The target is a tRNA-intron lyase from Pleistophoridae.

Target sequence: MNHQKKLIRIKSYLTAAGYEISDGIKYGTDLLIYTHDKNKVHAKYACLAYDKQSYLSVVAVQRVVNGAGKILIFGDVKDDEVVFWRVERLSKRNEGDRMSGDNGG

Starting nanobody, numbered sequentially along the chain: QVQLQESGGGLVQAGGSLRLSCKASGIRVPYEQMTWYRQAPGKERELVALISPLGLTSTVDSVKGRFTISRDNVQNTVYLEMNNLKPEDTAVYYCNAGRPRSSPQYWGQGTQVTVSS

Predicted starting complex, target first:
Amino acid sequence: MNHQKKLIRIKSYLTAAGYEISDGIKYGTDLLIYTHDKNKVHAKYACLAYDKQSYLSVVAVQRVVNGAGKILIFGDVKDDEVVFWRVERLSKRNEGDRMSGDNGG
Amino acid sequence: QVQLQESGGGLVQAGGSLRLSCKASGIRVPYEQMTWYRQAPGKERELVALISPLGLTSTVDSVKGRFTISRDNVQNTVYLEMNNLKPEDTAVYYCNAGRPRSSPQYWGQGTQVTVSS
């Protein structure tokens, strides 16, 4: 599935779930996601549609996003299902399952 | 009409495991923030775990590492896998559905979990 088709699917999912969204180009991402009325709060997440982005490009985007107090996430379509995962900094552990994190509240 | 039906509660020995289920109708589980709460006798209802429409989860510290929330979008069901159960986990467990910016919230009738000795 190409990037634009993924983005359409991701936007449709987010809207159906009741999130407000706007473009994320200021942060180098596809979308900003608001957990409340976007006129009253800052966006909590910045979202990239996953497209095998290079490590260095993700690190650069993550610095901008985190510097603005936002959480960087990927969105993708896997087996006809919209999925998301948090972009984490490298830790002393290597890879974890992208769906295994307990983020805390 | 929205309905949430909890199941999987029961009596279990300390150190044991249970898996609670919350089957939903009238809503689509992936579009809701699904939350498990519990209420012990004489105590206020407390949050245990949640899963957002983004699939991101959160658990309260007292159950972190022992309880896991998950969902099955095909079955329209949310689960709470409870391991290494302790007597203090004894409570009625409730499933709740709500959207990030919307009301109303919906509640199930609850399922009793009793952890002995």

All structures and binding effects described here came from computation rather than measurement.

## Variant 1: Arg99

This variant put tryptophan in place of the nanobody's Arg99, in CDR3. The starting design had no reliable pose, so the arginine had no known partners. The calculation disfavored the mutation, and the start remained the running best. The variant could not be placed either, leaving the result unexplained.

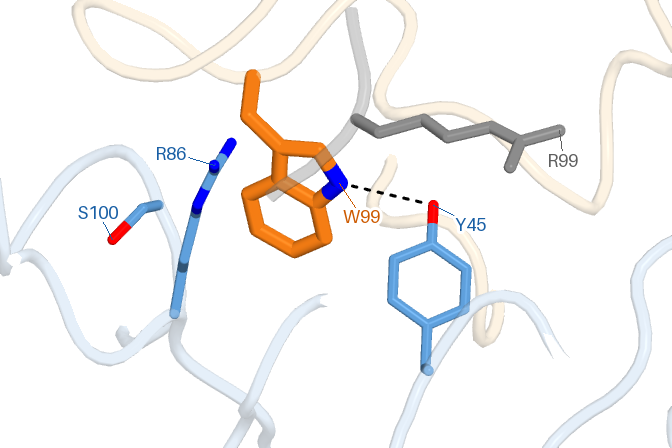
Tryptophan in place of Arg99 near target Tyr45 and Arg86, with the old binder overlaid on the new pose (old side chain gray, new orange, target blue). Only one of the repeated predictions is pictured each time, with dashes for its possible hydrogen bonds; the text counts only contacts that most of the models share.

## Variant 2: Tyr31

In CDR1, phenylalanine went in place of Tyr31, whose contacts were likewise unknown. The variant ranked lower and was dropped. Without a dependable pose, the missing hydroxyl could not be tied to any interaction.

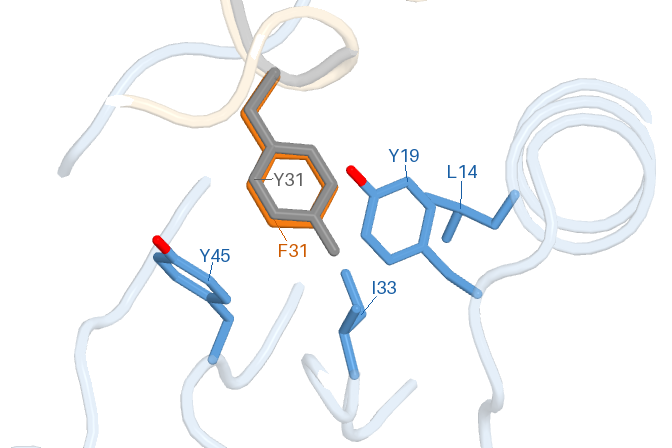
Phenylalanine in place of Tyr31 near target Leu14, Tyr19 and Tyr45, with the old binder overlaid.

## Variant 3: Gln33

Asparagine in place of Gln33 shortened another CDR1 side chain with no assignable contacts. This was predicted to improve binding and became the running best. A credible pose emerged, with Asn33 grazing the target's Tyr19, though so light a touch hardly explained the gain.

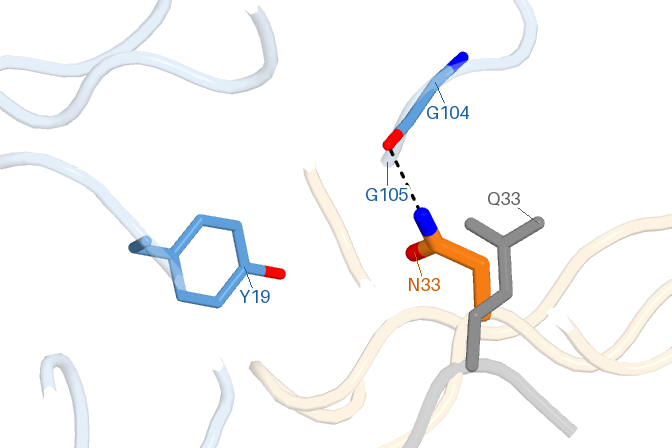
Asparagine in place of Gln33, with target Tyr19, Gly104 and Gly105.

## Variant 4: Leu56

CDR2's Leu56 rested against the target's Tyr45. With asparagine in its place, the design ranked worse and was set aside. The pose became uncertain, perhaps because a small polar amide could not replace leucine's hydrophobic contact with the ring.

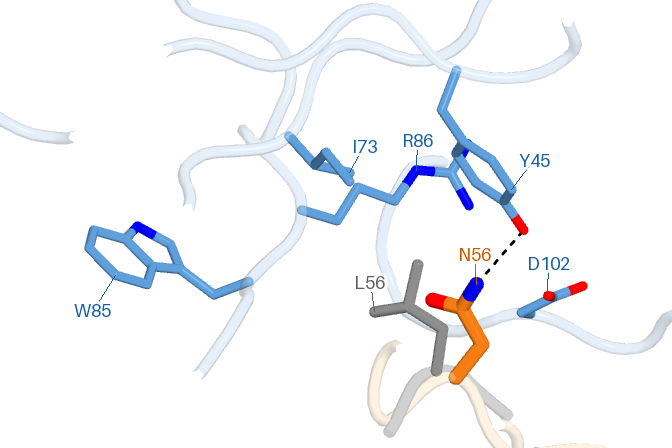
Asparagine in place of Leu56, with target Tyr45, Ile73 and Trp85.

## Variant 5: Ser52 and Leu56

Here asparagine went in place of Ser52, which brushed the target's Tyr19, and serine in place of Leu56, the partner of target Tyr45. The pair was a poorer predicted binder and was discarded. No reliable pose remained. Another polar residue at 56 was a plausible cause, but Asn52 may have contributed.

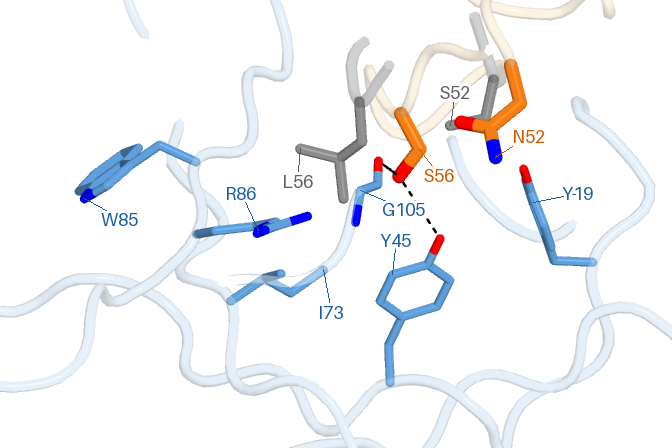
Asparagine in place of Ser52 and serine in place of Leu56, with target Tyr19 and Tyr45.

## Variant 6: Leu56

Next came phenylalanine in place of Leu56, still lying against target Tyr45. It ranked higher and was carried forward. The ring kept Tyr45 and also reached the target's Ile73, Phe84, Trp85 and Arg86. Covering more of this largely hydrophobic patch probably outweighed a loss elsewhere, as the nanobody's Arg101 stopped packing against target Tyr19 and Thr35.

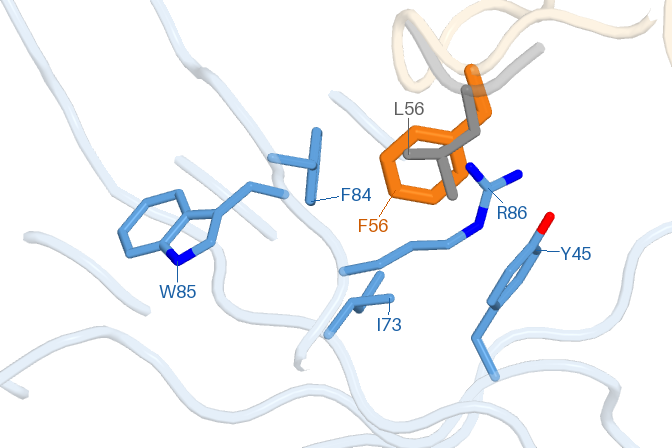
Phenylalanine in place of Leu56, with target Tyr45, Ile73, Phe84, Trp85 and Arg86.

## Variant 7: Phe56

Tyrosine in place of Phe56 added a hydroxyl to the ring lying on that patch. The mutation was predicted to impair binding severely, so phenylalanine stayed. The variant had no trustworthy pose. The hydroxyl may have lacked room, or a hydrogen-bond partner to compensate for its burial.

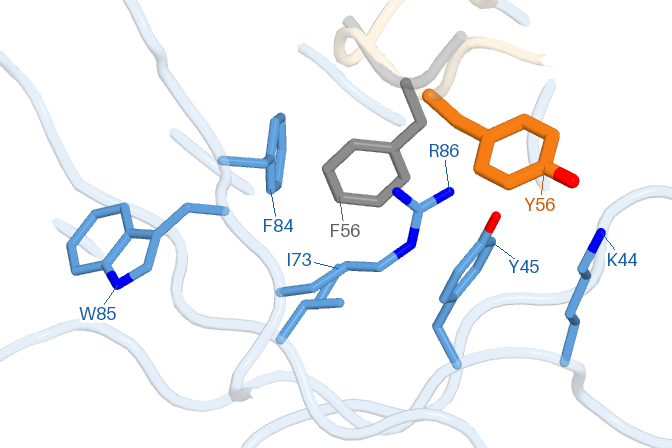
Tyrosine in place of Phe56, laid onto the earlier pose, with target Tyr45, Ile73 and Phe84.

## Variant 8: Glu32 and Arg101

This variant had phenylalanine in place of CDR1's Glu32, which made no consistent contact, and isoleucine in place of CDR3's Arg101. The arginine had hydrogen-bonded to the target's Gly18 backbone, formed a salt bridge with Glu20 and packed against Glu20 and His36.

The pair ranked far better and became the running best. Ile101 gave up the polar bonds but nestled against target Tyr19, Glu20, Thr35 and His36, while Phe32 found no steady partner. Compact nonpolar packing may have suited this spot, although the two mutations were never separated.

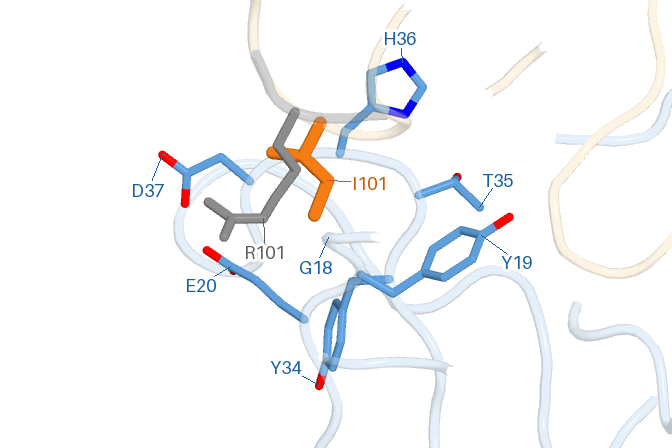
Isoleucine in place of Arg101, with target Gly18, Tyr19, Glu20, Thr35 and His36.

## Variant 9: Arg28 and Pro30

In CDR1, leucine went in place of Arg28, which had no steady contact, and arginine in place of Pro30, which packed against the target's Tyr13 and hydrogen-bonded to it through its own backbone. The calculation favored the pair, and both were kept. Arg30 retained the backbone bond but not the packing in this model, and Leu28 gained no partner. These contacts did not explain the improvement.

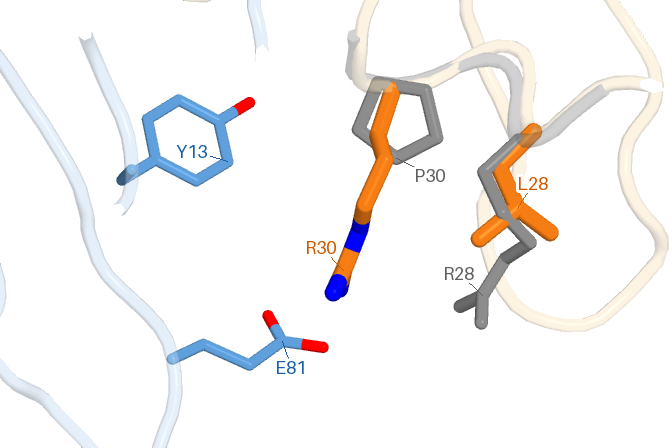
Leucine in place of Arg28 and arginine in place of Pro30, with target Tyr13 and Glu81.

## Variant 10: Pro53, Leu54 and Pro100

Three mutations came together: arginine in place of Pro53, alanine in place of Leu54 and isoleucine in place of Pro100. Both prolines had packed against target Ala17 and Tyr19, and Pro53's backbone had hydrogen-bonded to Tyr13. Leu54 had touched target Tyr19, Tyr45 and Phe84.

The variant ranked far lower and was dropped. It could not be placed reliably, probably because so much packing around Tyr19 was disturbed at once. No single mutation could be blamed.

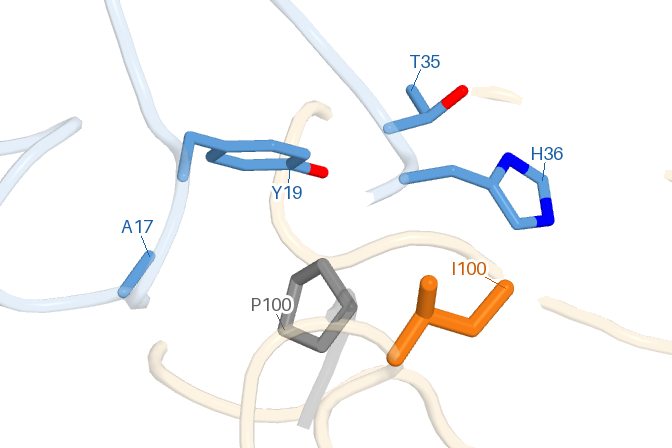
Isoleucine in place of Pro100, laid onto the earlier pose, with target Ala17 and Tyr19.

## Variant 11: Ser58, Gly98 and Pro104

Glutamate went in place of CDR2's Ser58, while CDR3 received arginine in place of Gly98 and glutamate in place of Pro104. None of the old residues consistently touched the target. The result was a better predicted binder and the new running best. The pose shifted, yet the new residues made no steady contacts either, suggesting an indirect effect, perhaps on loop shape.

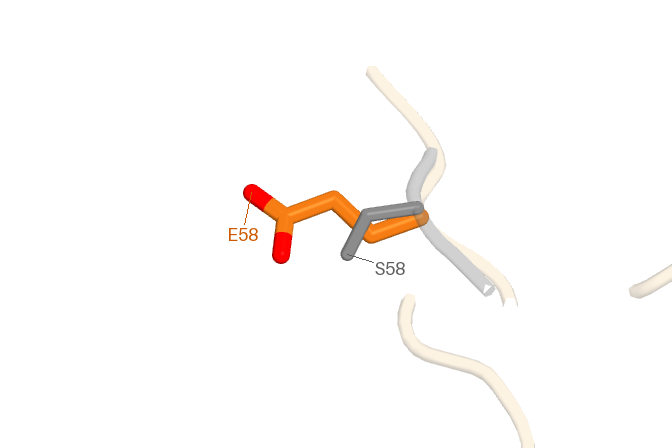
Glutamate in place of Ser58, with no target residue close enough to draw.

## Variant 12: Gly55 and Phe56

Arginine in place of Gly55, which had no steady contact, was paired with tyrosine in place of Phe56, which covered the target's patch around Tyr45 and Phe84. The calculation strongly disfavored this, and neither was kept. Arg55 formed a salt bridge with target Asp102, but Tyr56 only skimmed Lys44 and Tyr45. As with tyrosine alone, lost packing was the likely cost.

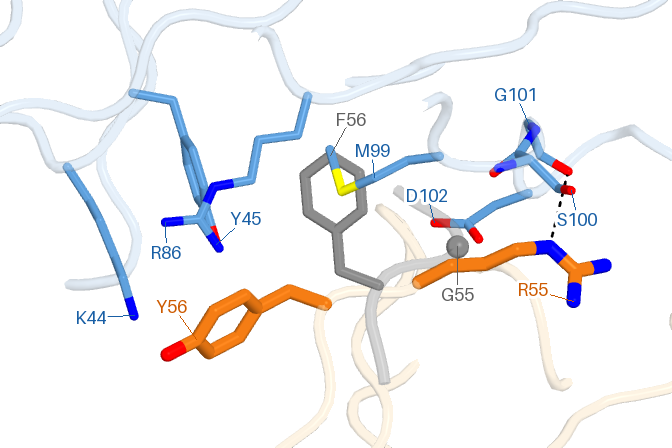
Arginine in place of Gly55 and tyrosine in place of Phe56, with target Lys44, Tyr45 and Asp102.

## Variant 13: Phe56 and Ile101

This variant had serine in place of Phe56, on the target's Tyr45 patch, and glutamine in place of Ile101, which lay against target Tyr19, Glu20, Thr35 and His36. It ranked far worse, leaving the running best unchanged.

The pose moved, and Ser56 packed only against target Met99. Gln101 hydrogen-bonded to the backbone of target Tyr34 and His36, but its packing narrowed to Thr35 and His36. The nanobody's Arg99 also lost its bond to the target's Ala17 backbone. The new polar bonds apparently could not repay these losses.

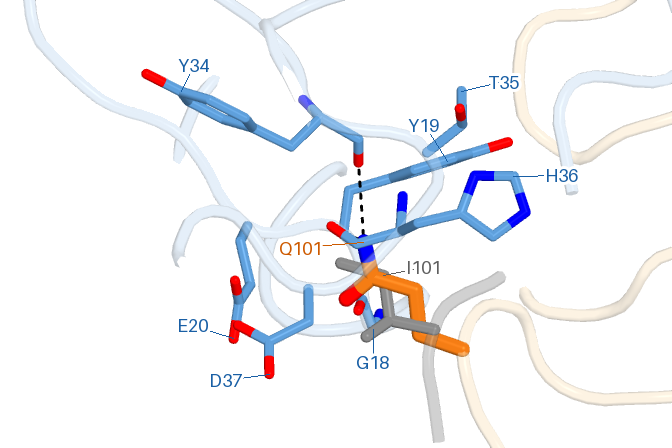
Glutamine in place of Ile101, with target Tyr34, Thr35 and His36.

## Variant 14: Leu54

Arginine alone went in place of Leu54, which sat against the target's Tyr19, Tyr45 and Phe84. Predicted binding was greatly impaired, and leucine stayed. No dependable pose survived, suggesting that this aromatic cluster could not accommodate a long, charged side chain.

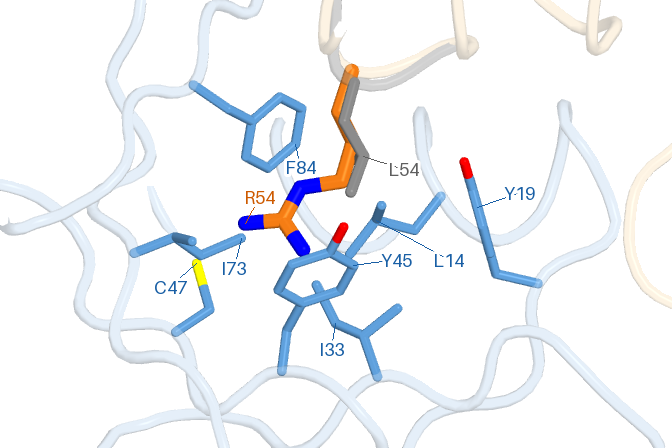
Arginine in place of Leu54, laid onto the earlier pose, with target Tyr19, Tyr45 and Phe84.

## Variant 15: Pro53 and Ile101

Valine went in place of Pro53, which contacted target Tyr13, Ala17 and Tyr19, and threonine in place of Ile101, which spanned Tyr19, Glu20, Thr35 and His36. The pair was a much poorer predicted binder and was discarded.

In a shifted pose, Val53 kept proline's contacts and added packing against Tyr13. Thr101 lost Glu20 but hydrogen-bonded to the Gly18 backbone, and the nanobody's Asn73 bonded to target Glu81. The contacts did not explain so large a drop, though proline's rigidity or isoleucine's nonpolar bulk may have mattered.

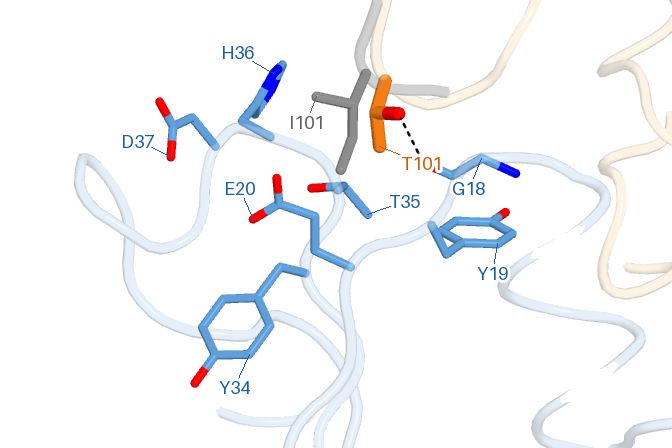
Threonine in place of Ile101, with target Gly18, Tyr19, Thr35 and His36.

## Variant 16: Phe56 and Ile101

Tyrosine in place of Phe56, on the target's Tyr45 patch, came with proline in place of Ile101, beside target Tyr19 and His36. The variant ranked far lower and was not kept. Its pose was unreliable. Tyrosine had done that on its own, so proline's share remained unknown.

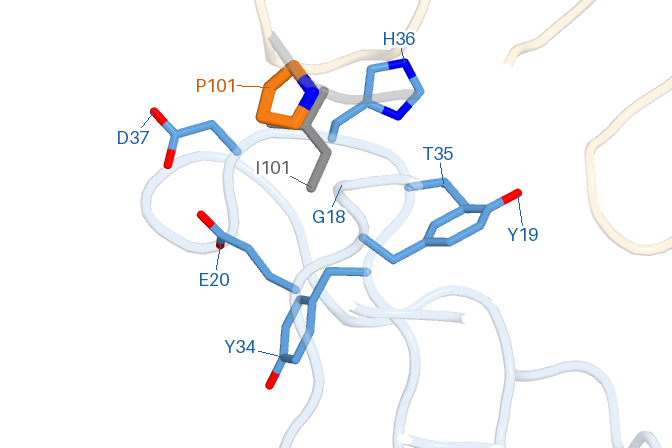
Proline in place of Ile101, laid onto the earlier pose, with target Tyr19, Thr35 and His36.

## What the predictions favored

Variant 11 was the best overall, ranking far above the start with a confidently predicted interface. It carried Leu28, Arg30, Phe32, Asn33, Phe56, Glu58, Arg98, Ile101 and Glu104.

Final sequence: QVQLQESGGGLVQAGGSLRLSCKASGILVRYFNMTWYRQAPGKERELVALISPLGFTETVDSVKGRFTISRDNVQNTVYLEMNNLKPEDTAVYYCNARRPISSEQYWGQGTQVTVSS

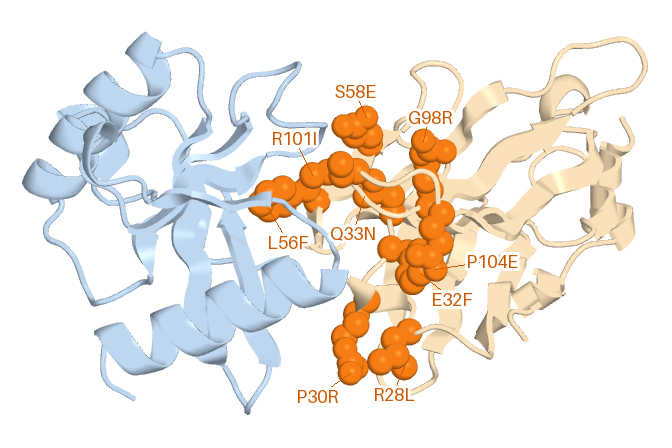
The final complex, with the target pale blue, the nanobody pale orange and side chains that differed from the start as orange spheres.

The predictions favored nonpolar side chains against the target's aromatic residues. The clearest cases were in CDR2: leucine at 54 against Tyr19, Tyr45 and Phe84, and phenylalanine at 56 against Tyr45, Ile73 and Phe84 through Arg86. The nanobody's Pro53 and Pro100 covered target Ala17 and Tyr19, and Ile101 extended the packing toward His36, although these positions were only changed alongside others.

The target's helix was held by the nanobody's Tyr31, packing against Tyr13, Ala16 and Ala17, and Arg99, hydrogen-bonding to the backbone of both alanines. The backbones of Pro53 and Arg30 bonded to target Tyr13, and Arg30 also packed against it in the final model.

The calculation disfavored charge at 54 and polar groups at 56, even a single hydroxyl on the ring. It also argued against trading packing for hydrogen bonds or salt bridges, which did not rescue variants that had lost their hydrophobic contacts.